# Fitting a minibinder to RuvA

The surface covered by this binder is a mostly helical patch of the Holliday junction branch migration complex subunit RuvA from Lachnospira eligens. Leucines and an alanine lie there among acidic side chains, serines and a lysine.

Target sequence: MISYIKGELAEILPDVIVVEANGIGYNIYVPGSVPGELPSVGSEVKIYTYMNVKEDECSLFGFLTRDDLSMFKMLICVNGIGPKAALGALSNITADDLRFAVLADDVAAIKALPGIGPKTAQKIIIELKDKLKLDEVFESALSKNKKADNNSNVSNVMMIRNDAVEALVSLGYSSKDALVAVKEVEDIENKDSETVLKEALKKLVKF

Starting minibinder, 77 residues: SMAMMLRGFKELSPEDRRRAREVIRRAERGMSSREAMRRLREIAKTIENEELRRSAIRYLRTSEDPMFIIVLAKKVV

Binder helix 1 lies against target Asp163, Glu166, Ala167 and Ser170, while helix 5 covers target Leu171, Leu197 and Leu201. All structures and binding effects here come from computation, and none has been measured.

## Step 1: Arg7Tyr

Problem: Binder Arg7, in helix 1, forms a salt bridge with target Glu166. What does tyrosine do in its place?

Solution: Predicted binding is essentially unchanged, so the starting design stays. Tyr7 hydrogen-bonds to target Glu166 and rests against Leu134 and Ser170, which may compensate for the lost salt bridge.

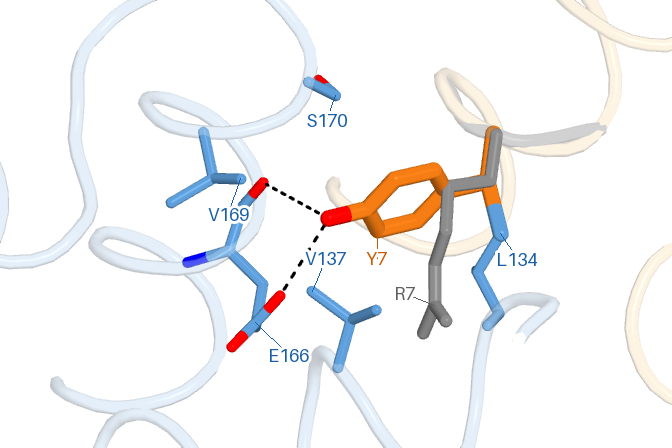
Arg7Tyr near target Leu134, Glu166 and Ser170, with the old side chain gray, the new one orange and target residues blue. The close-ups each come from a single predicted structure, whose polar contacts are dashed; only those that persist from model to model count as bonds in the text.

## Step 2: Val71Met

Problem: Binder Val71, in helix 5, has no lasting contact with the target. Does a longer side chain matter?

Solution: The mutation is predicted to strengthen binding slightly and is kept. Met71 meets target Phe207, probably because flexible, nonpolar methionine can reach a ring that valine cannot.

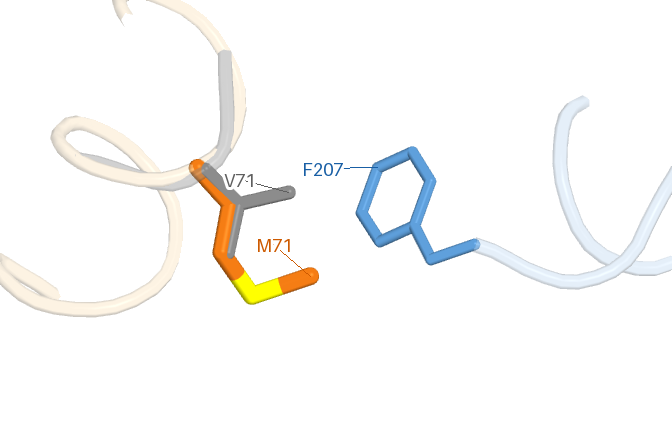
Val71Met beside target Phe207.

## Step 3: Arg61Gly + Val76Met

Problem: Binder Arg61, in helix 4, is clear of the target, while Val76, in helix 5, touches target Leu171. How does replacing both affect the design?

Solution: Predicted binding holds level, and neither mutation is kept. Met76 lies against target Ser170 instead, Gly61 touches nothing, and binder Lys10 loses its hydrogen bond to the Ser170 backbone. The small gains and losses may cancel.

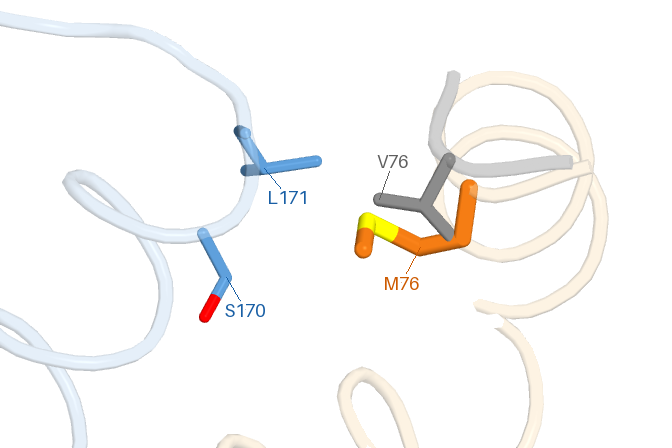
Val76Met with target Ser170 and Leu171.

## Step 4: Glu15Arg + Glu51Arg + Lys75Arg

Problem: Binder Glu15 (helix 2) and Glu51 (helix 4) have no regular target partners, and Lys75 (helix 5) rests on target Leu171 and Phe207. What if each becomes arginine?

Solution: The combination is predicted to boost binding and becomes the best design so far. Arg75 still touches target Leu171 and adds a hydrogen bond to its backbone, a good use of a guanidinium group. Arg15 makes no contact, and Arg51 meets the similarly charged target Lys146. The new hydrogen bond or general attraction to this acidic patch could contribute, but no single mutation can be credited.

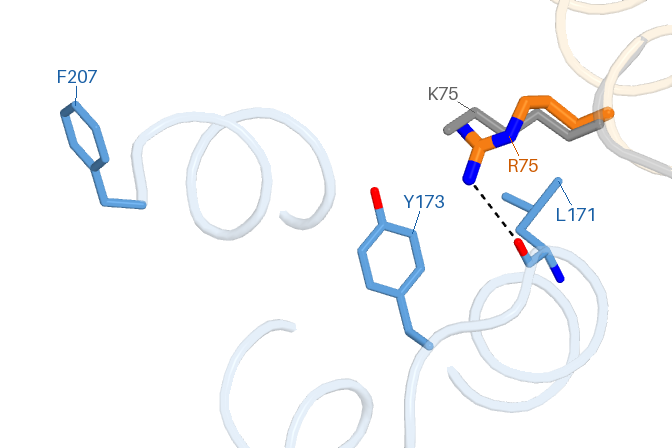
Lys75Arg with target Leu171, Tyr173 and Phe207.

## Step 5: Glu50Pro + Glu64Lys

Problem: Binder Glu50, in helix 4, is off the interface, and loop residue Glu64 grazes target Glu194. What do a proline and a charge reversal bring?

Solution: They leave predicted binding much as it was and are dropped. Pro50 makes no contact, while Lys64 forms a salt bridge with target Asp192. Surface ion pairs compete with water, which may limit their value.

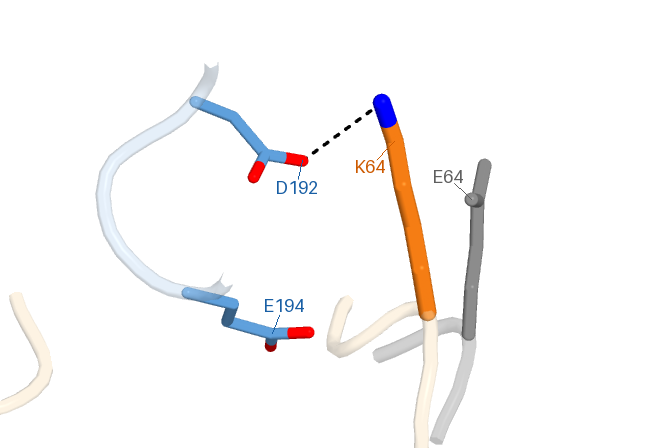
Glu64Lys with target Asp192 and Glu194.

## Step 6: Met2Asn + Arg51Glu + Ser63Lys

Problem: Binder Met2, in helix 1, nestles among target Asp163, Ala167, Ser193, Glu194 and Leu197. Binder Arg51 touches target Lys146, and binder loop residue Ser63 brushes target Glu194. How do these replacements add up?

Solution: Together they are predicted to weaken binding and are discarded. Glu51 and Lys63 form salt bridges with target Lys146 and Glu194, respectively, while binder Tyr59 loses its hydrogen bond to Glu194. Asn2 hydrogen-bonds to target Asp163 and Ser193 but packs less extensively. The polar gains may not repay the loss of methionine's nonpolar bulk, although the mutations are not tested separately.

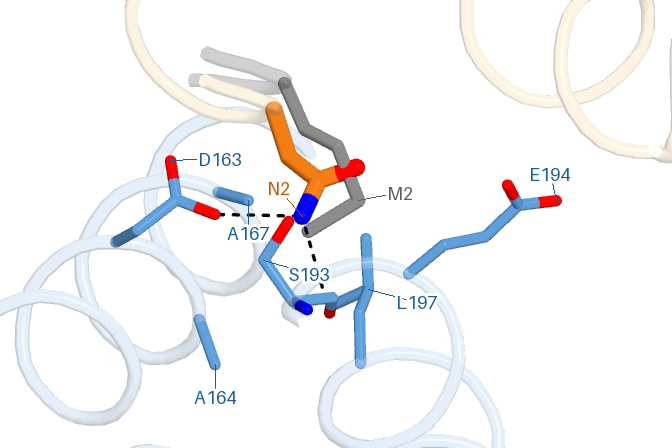
Met2Asn among target Asp163, Ala167, Ser193, Glu194 and Leu197.

## Step 7: Arg51Glu + Leu52Arg

Problem: In binder helix 4, Arg51 sits against target Lys146, and Leu52 has no target partner. What follows from making the first acidic and the second basic?

Solution: The pair is predicted to strengthen binding and is carried forward. Neither new residue holds a target contact, and binder Met2 and Tyr59 lose some of theirs. Relief of repulsion from Lys146 is possible, but the contacts do not clearly explain the gain.

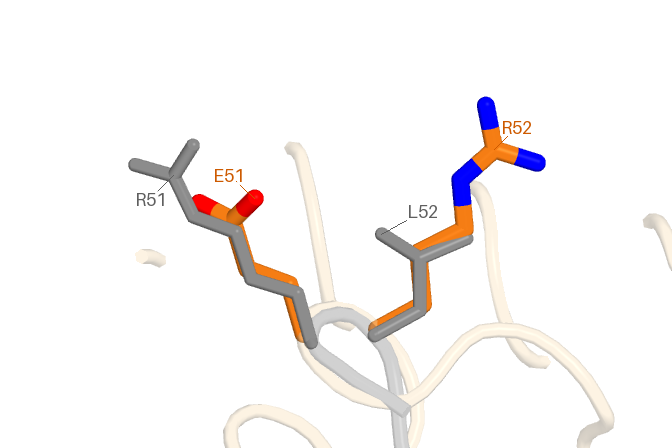
Arg51Glu + Leu52Arg, with no target residue near enough to draw.

## Step 8: Ile69Asn + Arg75Val

Problem: In binder helix 5, Ile69 skims target Glu194, while Arg75 lies on target Leu171 and now hydrogen-bonds to Tyr173. How do asparagine and valine fare?

Solution: They are predicted to diminish binding greatly and are rejected. The binder can no longer be placed reliably on the target, so new contacts cannot be read. Valine lacks arginine's reach and hydrogen-bonding groups, and asparagine may unsettle the helix. Either could be responsible.

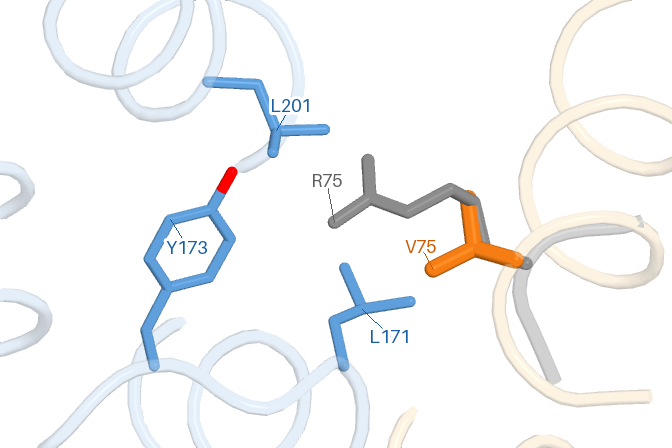
Arg75Val with target Leu171, Tyr173 and Leu201.

## Step 9: Lys10Tyr + Val76Ser

Problem: Binder Lys10, in helix 1, touches target Ser170 and hydrogen-bonds to its backbone. Binder Val76 lightly contacts target Ser170 and Leu171. What do tyrosine and serine change?

Solution: Binding is predicted to weaken sharply, so both are dropped. Neither new side chain engages the target, and binder Arg75 loses its hydrogen bond to target Tyr173. Step 3 loses the Lys10 hydrogen bond without a net cost, so a broader loosening of this edge seems the likelier cause.

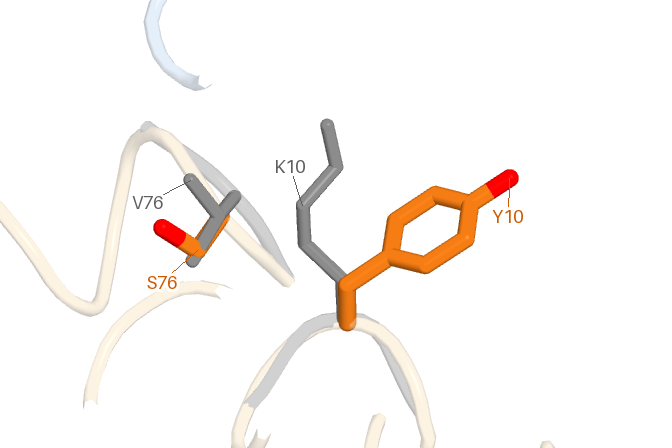
Lys10Tyr + Val76Ser, with no target residue within drawing range.

## Step 10: Glu51Arg + Ile69Ala

Problem: Binder Glu51 has no target partner, and Ile69 only grazes target Glu194. What happens with arginine and alanine there?

Solution: This pair is predicted to boost binding slightly and joins the best design so far. Arg51 just reaches target Glu139, and Ala69 makes no contact. Binder Tyr59 regains its hydrogen bond to target Glu194 and binder Met2 its packing against target Asp163, though the bond from binder Arg75 to target Tyr173 is lost. The benefit may be indirect.

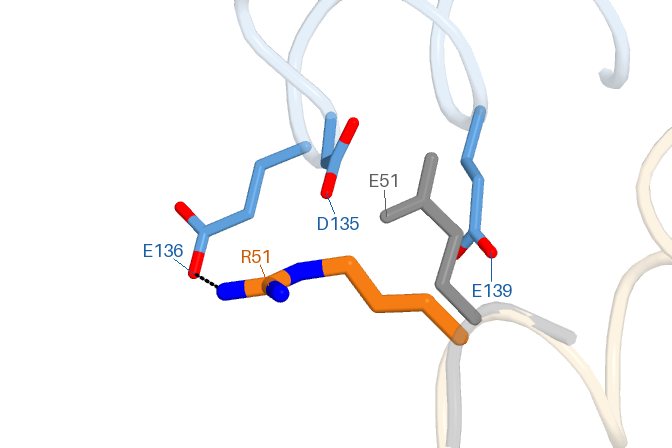
Glu51Arg with target Asp135, Glu136 and Glu139.

## Step 11: Glu64Lys

Problem: Binder Glu64 lies near another negative charge, target Asp192. Does reversing its charge matter?

Solution: No appreciable change in binding is predicted, and Glu64 stays. Lys64 hydrogen-bonds to target Glu194 through its backbone, which requires no particular side chain. The repulsion it removes is probably mild.

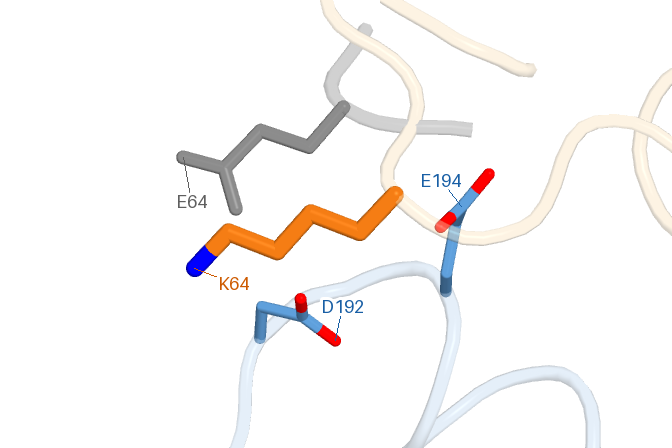
Glu64Lys near target Asp192 and Glu194.

## Step 12: Arg51Glu

Problem: Binder Arg51 has a glancing contact with target Glu139. What does glutamate do as the only mutation?

Solution: Predicted binding is about the same, so Arg51 remains. Glu51 holds no target contact. This suggests that the gains in steps 7 and 10 owe more to the accompanying mutations, or to context, than to position 51.

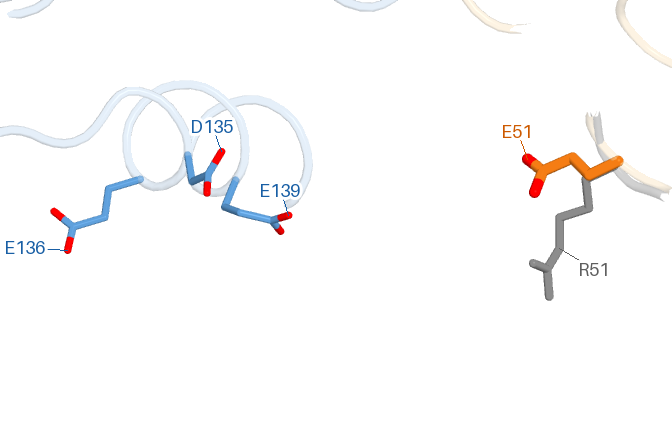
Arg51Glu with target Asp135, Glu136 and Glu139.

## Step 13: Glu50Pro + Glu64Lys

Problem: Binder Glu50 is still off the interface, and Glu64 neighbors target Asp192. How does the pair from step 5 behave in the present design?

Solution: Again the predicted effect on binding is negligible, and neither is kept. Pro50 touches nothing, while Lys64 pairs with target Asp192 and makes a backbone hydrogen bond to Glu194. This salt bridge appears to be worth little.

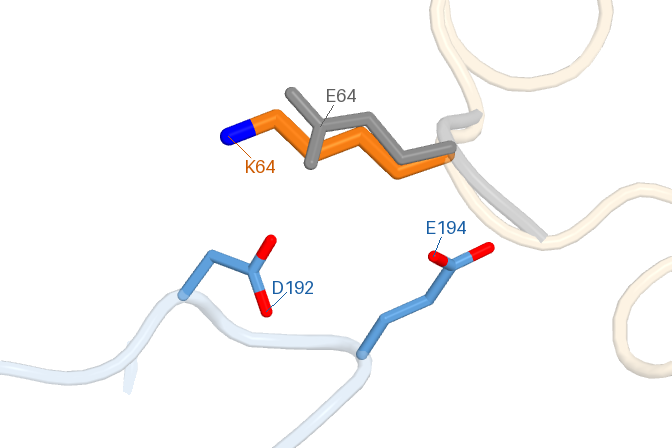
Glu64Lys alongside target Asp192 and Glu194.

## Step 14: Arg7Ser

Problem: Binder Arg7 still pairs with target Glu166. What does a short, uncharged side chain do here?

Solution: Predicted binding hardly moves, and Arg7 is retained. Ser7 only brushes target Ser170, while binder Arg51 picks up contacts with target Leu142 and Lys146. Since tyrosine is also tolerated, the salt bridge looks dispensable.

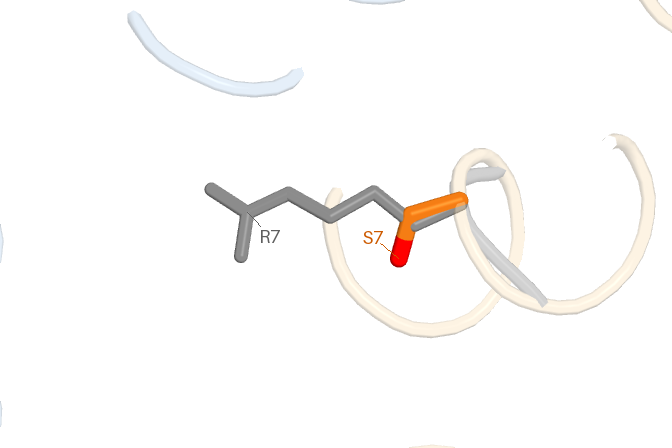
Arg7Ser, with no target residue close enough to show.

## Step 15: Arg58Ser

Problem: Binder Arg58, in helix 4, makes no persistent target contact. Does serine make a difference?

Solution: The mutation is predicted to be neutral for binding and is left out. Ser58 also has no partner. Contacts shift elsewhere, including a new salt bridge from binder Arg52 to target Asp135 and less packing by binder Asp65 and Phe68, apparently to little net effect.

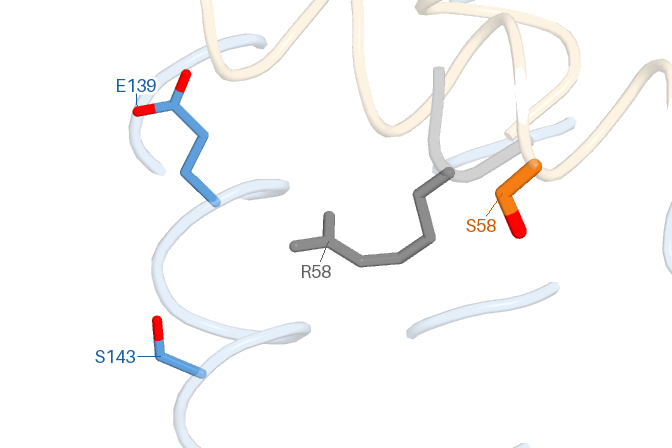
Arg58Ser with target Glu139 and Ser143.

## Step 16: Ser1Ile + Arg51Lys

Problem: Binder Ser1, just before helix 1, hydrogen-bonds to target Asp163, and binder Arg51 skims target Glu139. What comes of isoleucine and lysine?

Solution: The pair is predicted to diminish binding severely and is discarded. Ile1 bonds to Asp163 only through its backbone, and Lys51 approaches the positive target Lys133. Given the tolerance of position 51 in step 12, losing serine's hydroxyl is the likelier cause, though lysine may share the blame.

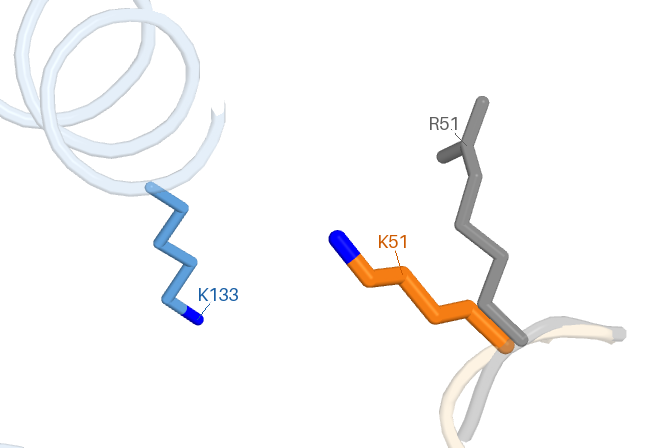
Arg51Lys with target Lys133.

## Step 17: Met2Arg

Problem: Binder Met2 lies against target Asp163, Ser193, Glu194 and Leu197. How does arginine suit this partly acidic, partly nonpolar site?

Solution: It is predicted to weaken binding drastically, and Met2 stays. No dependable bound arrangement emerges. The site probably needs nonpolar packing against Leu197, and the nearby acids may not offset the cost of burying a charge.

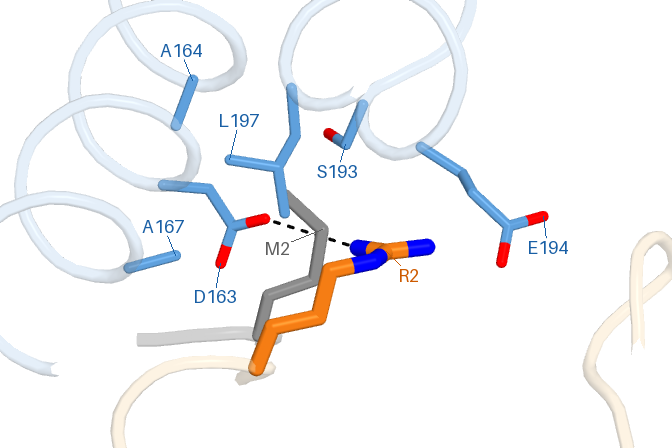
Met2Arg among target Asp163, Ala167, Ser193, Glu194 and Leu197.

## The resulting design

The best design overall comes from step 10 and carries Glu15Arg + Glu51Arg + Leu52Arg + Ile69Ala + Val71Met + Lys75Arg. Together these mutations are predicted to strengthen binding greatly over the start, with moderate confidence in the modelled interface.

Final sequence: SMAMMLRGFKELSPRDRRRAREVIRRAERGMSSREAMRRLREIAKTIENERRRRSAIRYLRTSEDPMFAIMLAKRVV

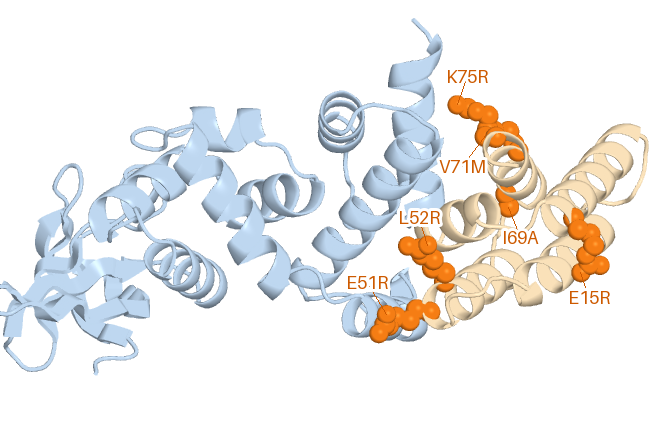
The final complex, with the target pale blue, the binder pale orange and side chains that differ from the start as orange spheres.

## What this target wants from a binder

Near the binder's N-terminus, the predictions favor a small hydrogen-bonding residue, Ser1, at target Asp163 and a flexible nonpolar one, Met2, against target Leu197. Binder Leu6, Phe68 and Leu72 cover the target leucines, while Tyr59, Ser63 and Asp65 supply polar contacts to target Glu194 and Lys198. These latter roles rest on the modelled structure, since none of those positions is varied alone.

Beside target Ser170 and Leu171, the favored designs have long basic side chains at binder positions 10 and 75, though the evidence comes from combined mutations. Methionine at 71 gives a slight predicted gain, but its contact with target Phe207 does not persist in the final model. Added salt bridges from binder position 64 bring little, and positions 7 and 58 tolerate the changes tried.

The predictions argue most directly against arginine at binder position 2. They also disfavor the combinations that put asparagine at 2, remove the hydroxyl at 1, or strip away contacts around target Ser170 and Leu171.